Sequence changes in a minibinder modelled against a Rosales glutathione S-transferase

The target is a glutathione S-transferase from the plant order Rosales, and the sequence used may represent one domain of the enzyme. Its site is a largely helical surface of aromatic and aliphatic side chains, interspersed with serines and bordered by charged residues.

Target sequence: MANPSFVDCATKVWTTKGDEHEAAKKGFLESIKLLVGELGDKPFFGGGTLGFVDVSLVSFYSWLSGCEKFGNFSVEEESPDFIAWAKRCLQKESVSRSLPDQDKVYDFVVQLRKLKGLE

Starting binder, 69 residues in three helices: LWREMSPELRRRLRELFREMVRGMARIAEGVDPRDRRRVERSVRRMRRVLENGEDLFEDFLEVLQEAFQ

In silico complex, binder last:
Amino acid sequence: MANPSFVDCATKVWTTKGDEHEAAKKGFLESIKLLVGELGDKPFFGGGTLGFVDVSLVSFYSWLSGCEKFGNFSVEEESPDFIAWAKRCLQKESVSRSLPDQDKVYDFVVQLRKLKGLE
Amino acid sequence: LWREMSPELRRRLRELFREMVRGMARIAEGVDPRDRRRVERSVRRMRRVLENGEDLFEDFLEVLQEAFQ
């Protein structure tokens, strides 16, 4: 693993406190900034249409609200182009109807935090 | 973290990962054939992890990490 993955940082945002939590939050937001840089002026990572990276990355969209809630940040405020990208993906019905249930995802994150003594 | 989860919590995570994998496969039907094959290969690997993995969380993340190469 060349650097902390987007998912690995998100997990630590949910489940840690203190210095570890702050480091995870910083790593998460930096990962998003790097992805926005890779996206550049393209509408999708695949160029004019959805590609492999878009499919893989948008599948985590349902998990984002837990990161924002428990990390106390707004991805739209920190990296508005990432949210713009996600919304472009979601305009496709195949994407919007295919994501995991956000309420189930959020509840799972809460249960994980209870396990770690944070709730 | 996986080792700390109850059987019920592990079941919930497995279900959420299954939903995610099914979603990826569905979205991929509408993409360029080259990228679709890459997604389908990753989906097959993730399905195998979901069926056989003892440390599901770590194994699933590893498959995803490789997908970004």

All structures and all shifts in binding described here come from computation, and none has been checked by experiment. Mutations always refer to the binder. Each variant is built on, and compared with, the best design so far, called the incumbent.

E4L replaces a residue in the binder's N-terminal loop that forms a salt bridge with target K116. The ranking is essentially unchanged. The leucine rests against target L115, while binder M5 loses target L112. A nonpolar contact may roughly repay the lost ion pair, and the starting design is kept.

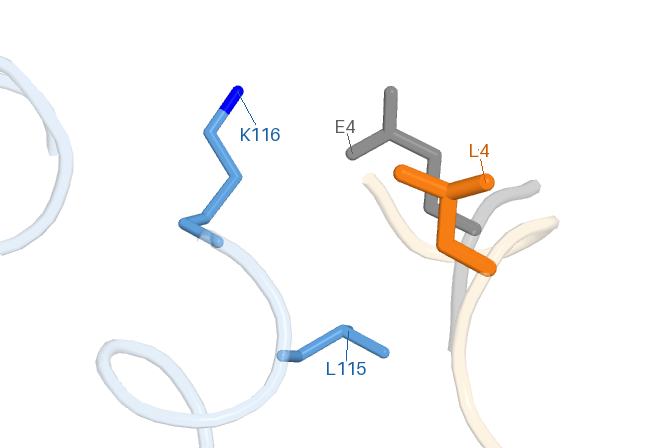
E4L is shown with target L115 and K116, with the old side chain in gray, the new one in orange and target residues in blue. In every panel, a dashed line is a polar contact in that particular model; the discussion ignores those that don't recur across predictions.

M5F+L16V+M20L alters the same loop and helix 1. Binder M5 touches target F108 and L112, L16 lies among target W63, K104, V105 and F108, and M20 meets target S59, F60 and P100. The combination is predicted to impair binding and is discarded. F5 adds target L115 and L20 keeps the methionine's partners, but V16 no longer reaches target F108, and binder R26 loses its hydrogen bond to target S98. Valine may be too short here, although the three effects cannot be separated.

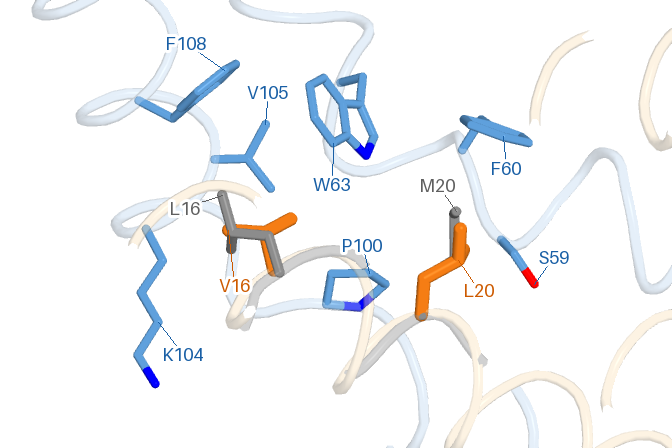
L16V and M20L are shown with target S59, F60, W63, P100, K104, V105 and F108.

In F17Y+Q65L, the original helix 1 phenylalanine only grazes target W63, and the helix 3 glutamine touches target M1. The variant ranks level with the incumbent and is not retained. Y17 has no persistent partner, L65 contacts target S5, and binder M20 gains target W63. Neither position seems to contribute much in this arrangement.

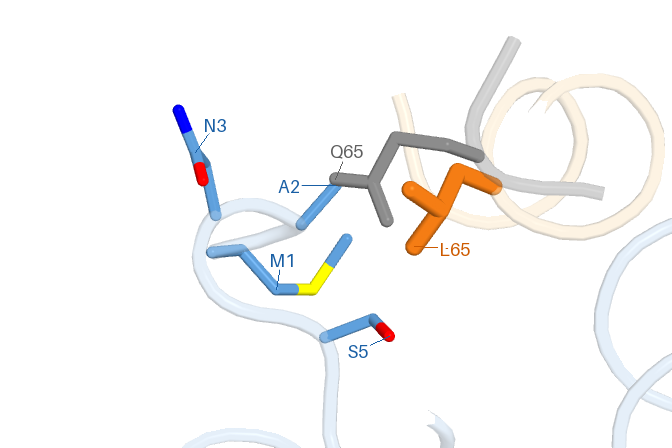
Q65L is shown with target M1, A2, N3 and S5.

G23L+D35W+R38V changes a helix 1 glycine that skims target S98, along with two helix 2 residues that lie against target F52. Of these, D35 also touches target G51 and hydrogen-bonds to the F52 backbone. The modelled interface deteriorates sharply, and the variant is dropped. W35 and V38 stay on target F52, but the hydrogen bond is gone. L23 reaches target S59, S98 and L99, while binder I27 loses S98. Loss of a polar anchor and crowding at the former glycine are both plausible causes.

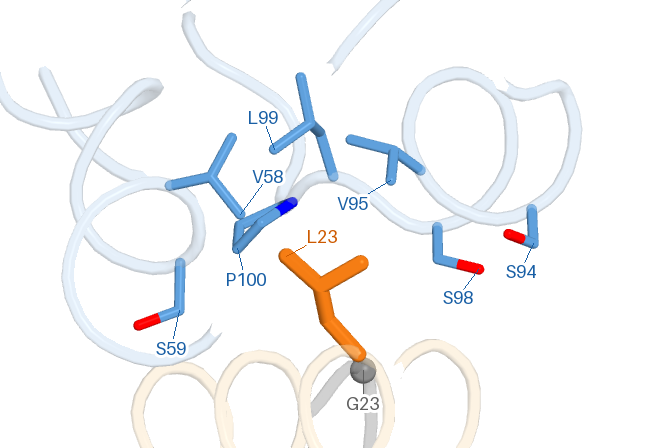
G23L is shown with target V58, S59, S94, V95, S98, L99 and P100.

E4Q+L16F+F68L replaces the salt-bridge partner of target K116, the leucine among target W63, K104, V105 and F108, and a helix 3 phenylalanine on target S56. This variant ranks far worse and is set aside. Q4 touches target L115, and L68 moves to target F6 and L57. F16 retains only target K104 and F108, and binder E19 loses its salt bridge to K104. Since E4L gave up the K116 bridge at no evident cost, a poorly fitting ring at position 16 is the likelier explanation.

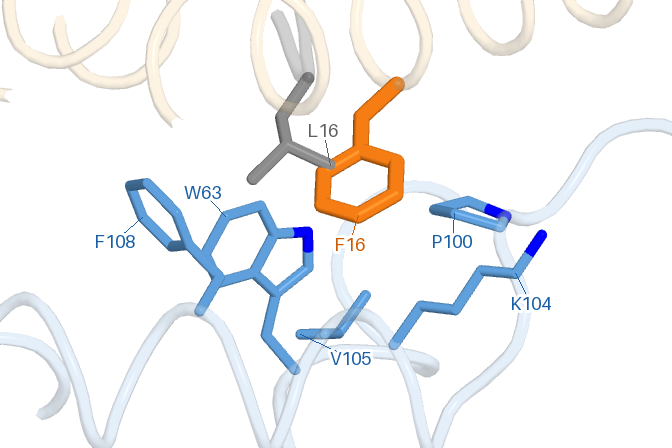
L16F is shown with target W63, P100, K104, V105 and F108.

L16I+L64F swaps that helix 1 leucine for its isomer and enlarges a helix 3 residue that contacts target F60. The modelled interaction gets stronger, making this the new incumbent. I16 preserves the contacts with target W63, K104, V105 and F108, while F64 lies against target S56 and S59. Binder L9 and L13 gain target L115 and W63, respectively. Isoleucine may fill its hollow snugly while the ring covers more of the adjacent helix, but neither mutation can be credited alone.

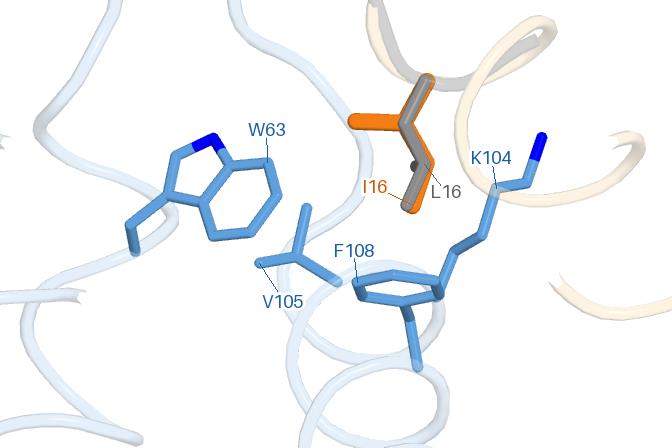
L16I is shown with target W63, K104, V105 and F108.

R12E reverses the charge of a helix 1 residue at the fringe of target D107, F108 and Q111. No clear change in binding is predicted, and arginine stays. The glutamate sits near the like-charged target D107, apparently tolerated because the position is peripheral.

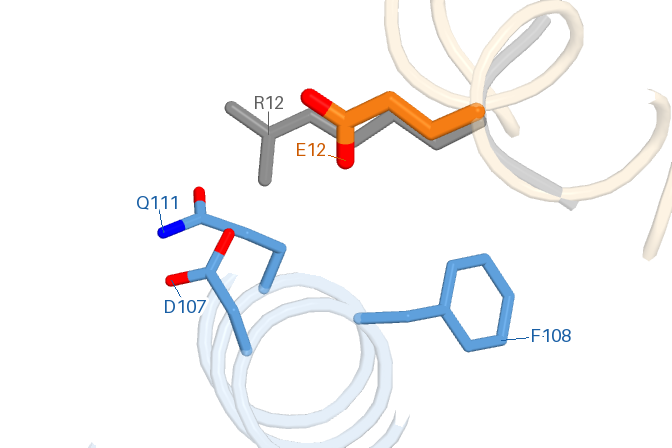
R12E is shown with target D107, F108 and Q111.

I16R+A67Y substitutes the isoleucine among target W63, K104, V105 and F108, and a helix 3 alanine against target F52. It underperforms in silico and is rejected. Both new residues keep those partners, but R16 brings positive charge close to target K104, and binder M5 loses target F108 and L112. Placing a charge in a mostly nonpolar hollow beside a lysine is probably costly, though the bulk of Y67 may also matter.

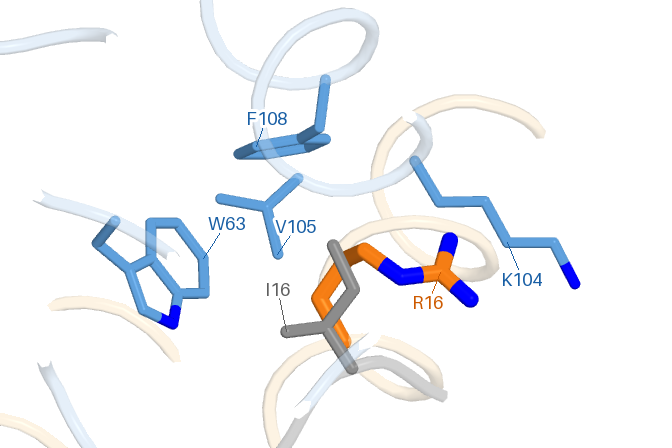
I16R is shown with target W63, K104, V105 and F108.

E15D shortens a helix 1 glutamate in marginal contact with target K104. The ranking holds steady, as does the incumbent. The aspartate makes no lasting target contact, suggesting that little depended on the longer side chain at this stage.

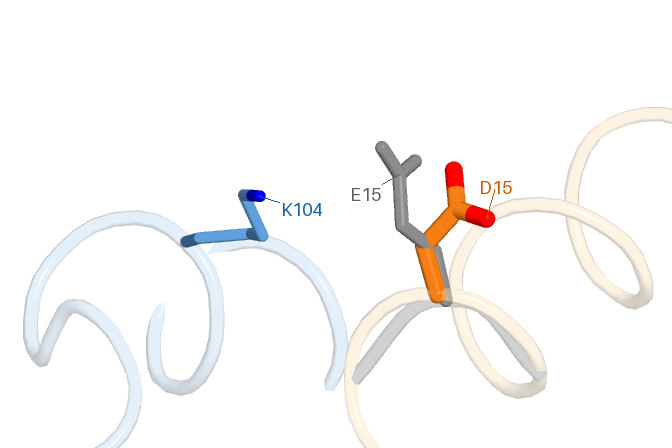
E15D is shown with target K104.

R26K exchanges a helix 1 arginine resting on target S98 for another basic residue. The two designs perform comparably in silico, so arginine is retained. The lysine only brushes S98, while binder E19 gains a hydrogen bond to the backbone of target D101. Such small losses and gains may cancel.

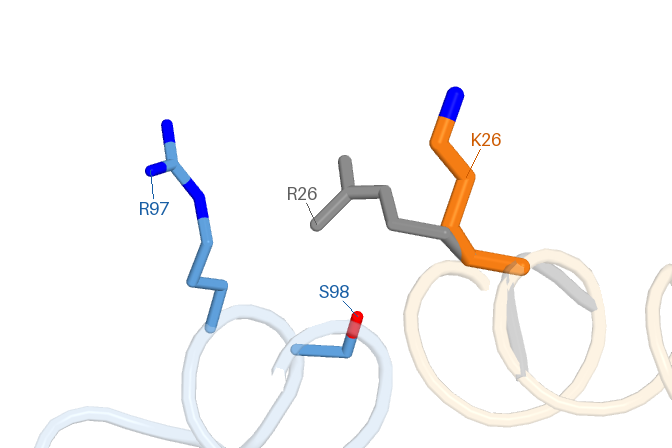
R26K is shown with target R97 and S98.

I27M+S42H+F68L spans all three helices. Binder I27 contacts target V55, V95 and S98, S42 scarcely reaches target F52, and F68 now touches target F6, S56 and L57. The set is predicted to improve binding and becomes the incumbent. M27 adds target V58, H42 settles against target F52, and L68 keeps target F6 and L57. Nearby, binder F64 gains target F6 and V7, and binder Q65 hydrogen-bonds to the V7 backbone. Flexible methionine may reach further among the valines, and the smaller L68 may let helix 3 sit closer. The shares are unresolved, particularly as F68L also appeared in a much poorer variant.

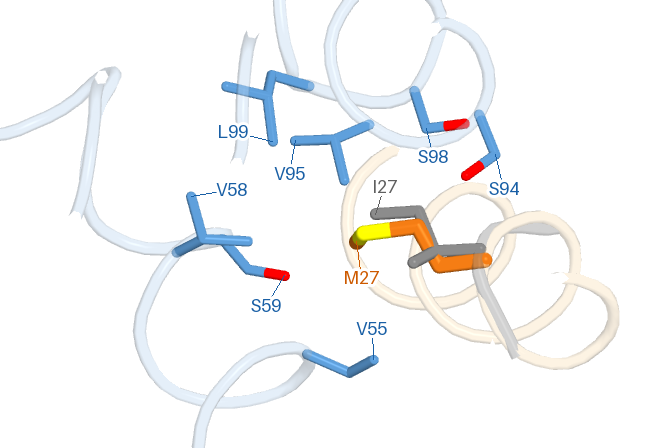
I27M is shown with target V55, V58, S59, S94, V95, S98 and L99.

R12E is next applied to this incumbent, in which the arginine lightly touches target F108 and Q111. The modelled interaction is neither stronger nor weaker. E12 forms a hydrogen bond to target Q111, but an exposed bond competes with water and may be worth little. The mutation is not adopted.

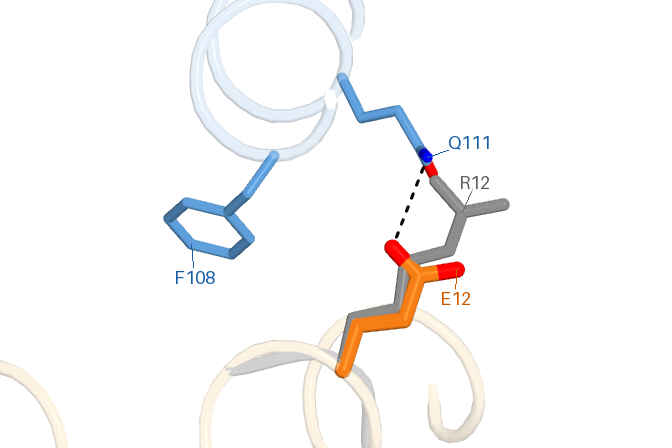
R12E is shown with target F108 and Q111.

L13V trims a helix 1 residue that packs against target F108. The modelled interface improves, and valine is carried forward. V13 still contacts F108, and binder F57 shifts from target T11 onto F108 as well, while binder Q65 gains target F6. The shorter side chain may make room for the two aromatic rings to meet.

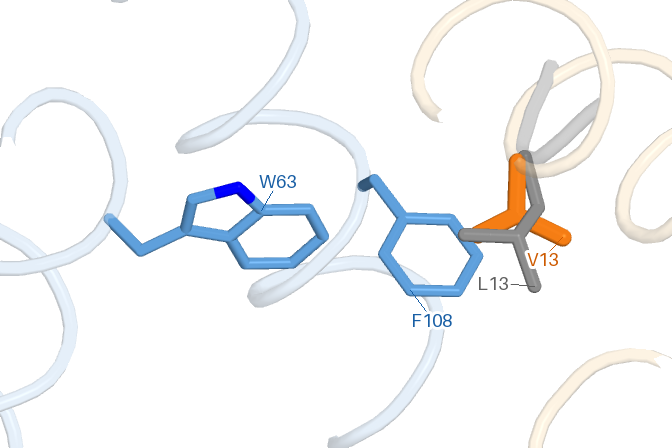
L13V is shown with target W63 and F108.

S6T+R12E pairs a loop serine that has no stable target contact with the arginine bordering target F108 and Q111. The variant ranks alongside the incumbent without replacing it. T6 remains unengaged and E12 again lies near target D107, consistent with both positions being outside the core of the interface.

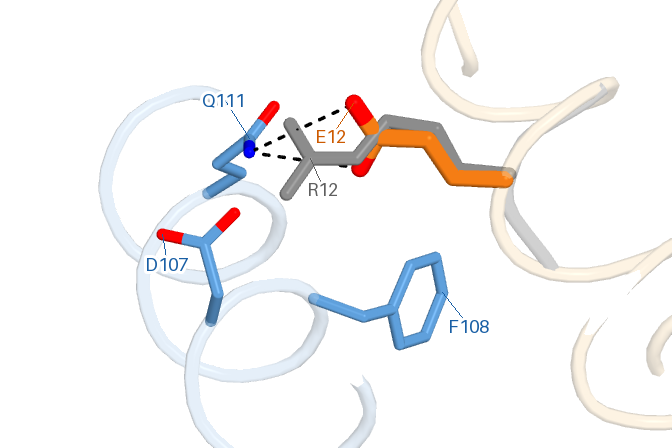
R12E is shown with target D107, F108 and Q111.

E15R+Q65R+A67H involves a glutamate that now forms a salt bridge with target K104 and the alanine on target F52. It also replaces Q65, which by now packs along target S5, F6 and V7 and hydrogen-bonds to S5 and the backbone of F6 and V7. The modelled interaction gets weaker, and the incumbent stands. R15 has no consistent partner, H67 stays on target F52, and R65 trades the glutamine's network for a salt bridge with target D8. Binder E19 also loses target P100 and D101. The lost polar contacts probably outweigh the new ion pair. Q65L was tolerated earlier, but before this network existed.

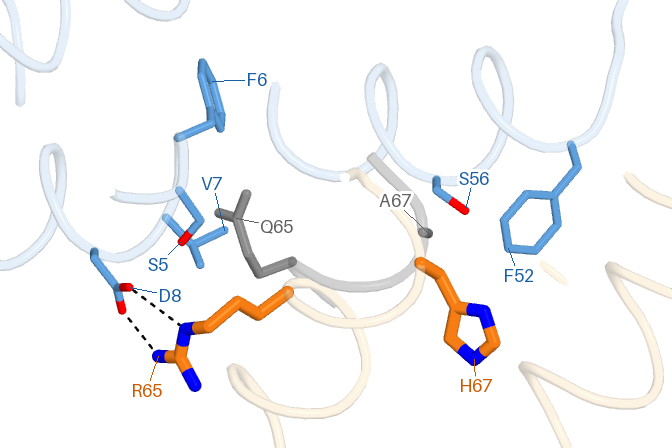
Q65R and A67H are shown with target S5, F6, V7, D8, F52 and S56.

M5L+M24L replaces a loop methionine on target F108 and a helix 1 methionine on target V55. Predicted binding is about the same, and both methionines are kept. L5 makes only glancing contacts with target F108, L112 and L115, while L24 still meets V55. A nonpolar side chain of similar size appears sufficient at position 24.

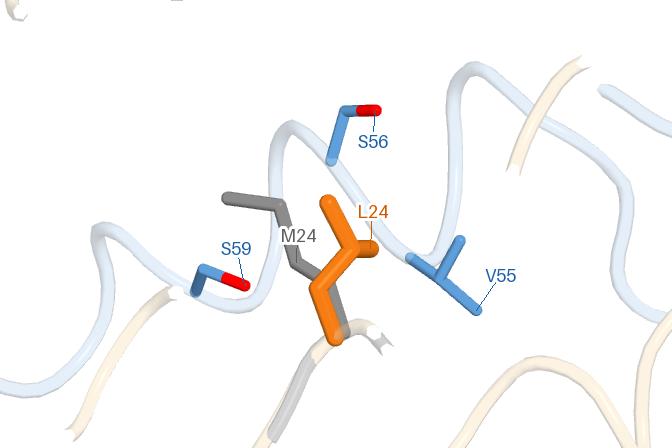
M24L is shown with target V55, S56 and S59.

N52E+V63I changes residues in binder helices 2 and 3, neither of which steadily contacts the target. The ranking shows no real shift, and the variant is not kept. The replacements also stay clear of the target, which probably explains the lack of effect.

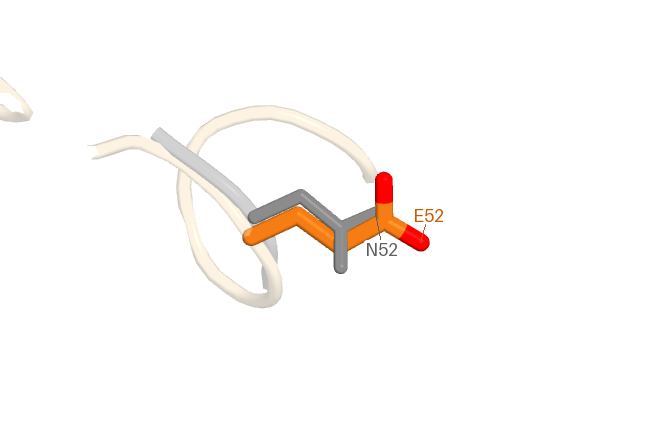
N52E is shown, with no target residue near enough to be drawn.

M20Y+M24Y+F64A alters binder M20, which lies on target S59, W63 and P100, M24 on target V55, and F64, which now spans target F6, V7, S56 and F60. The variant underperforms by a wide margin in silico and is discarded. Both tyrosines hydrogen-bond to target S56, Y20 through the target backbone, but Y20 loses target W63 and A64 retains only target F60. The new bonds apparently cannot offset the lost packing, and the tyrosines may themselves crowd the site.

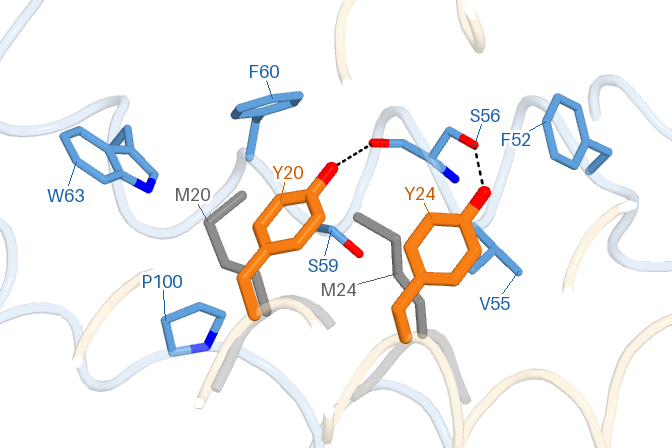
M20Y and M24Y are shown with target F52, V55, S56, S59, F60, W63 and P100.

The best design overall carries L13V+L16I+I27M+S42H+L64F+F68L. It ranks far better than the starting binder, and its interface is predicted with confidence.

Best design: LWREMSPELRRRVREIFREMVRGMARMAEGVDPRDRRRVERHVRRMRRVLENGEDLFEDFLEVFQEALQ

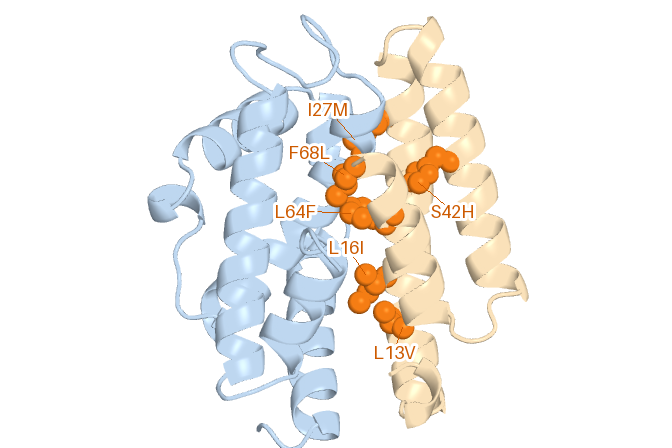
The final complex is shown with the target in pale blue, the binder in pale orange and side chains that differ from the start as orange spheres.

The predictions favor a nonpolar face of carefully matched side chains. On binder helix 1, this means valine at 13 beside target F108, isoleucine at 16 among target W63, K104, V105 and F108, methionine at 20 near target P100, methionine or leucine at 24 on target V55, and methionine at 27 reaching target V58 and V95. Around target F52, the favored design combines binder D35, bonded to the target backbone, with R38, V39, H42 and a small A67. On helix 3, it places F57 against target F108, and F64 and L68 against target F6, with glutamine at 65 bonded to the neighboring target backbone. Binder glutamates at 15 and 19 complement target K104, whereas binder positions 4, 6, 12, 52 and 63 tolerate the changes tried.

The predictions disfavor variants with valine, an aromatic ring or a positive charge at binder position 16, added bulk at 23 or 67, tyrosines at 20 and 24, alanine at 64, or loss of the backbone hydrogen bonds made by D35 and Q65. These cautions all come from combined mutations, and among the gains only L13V is isolated.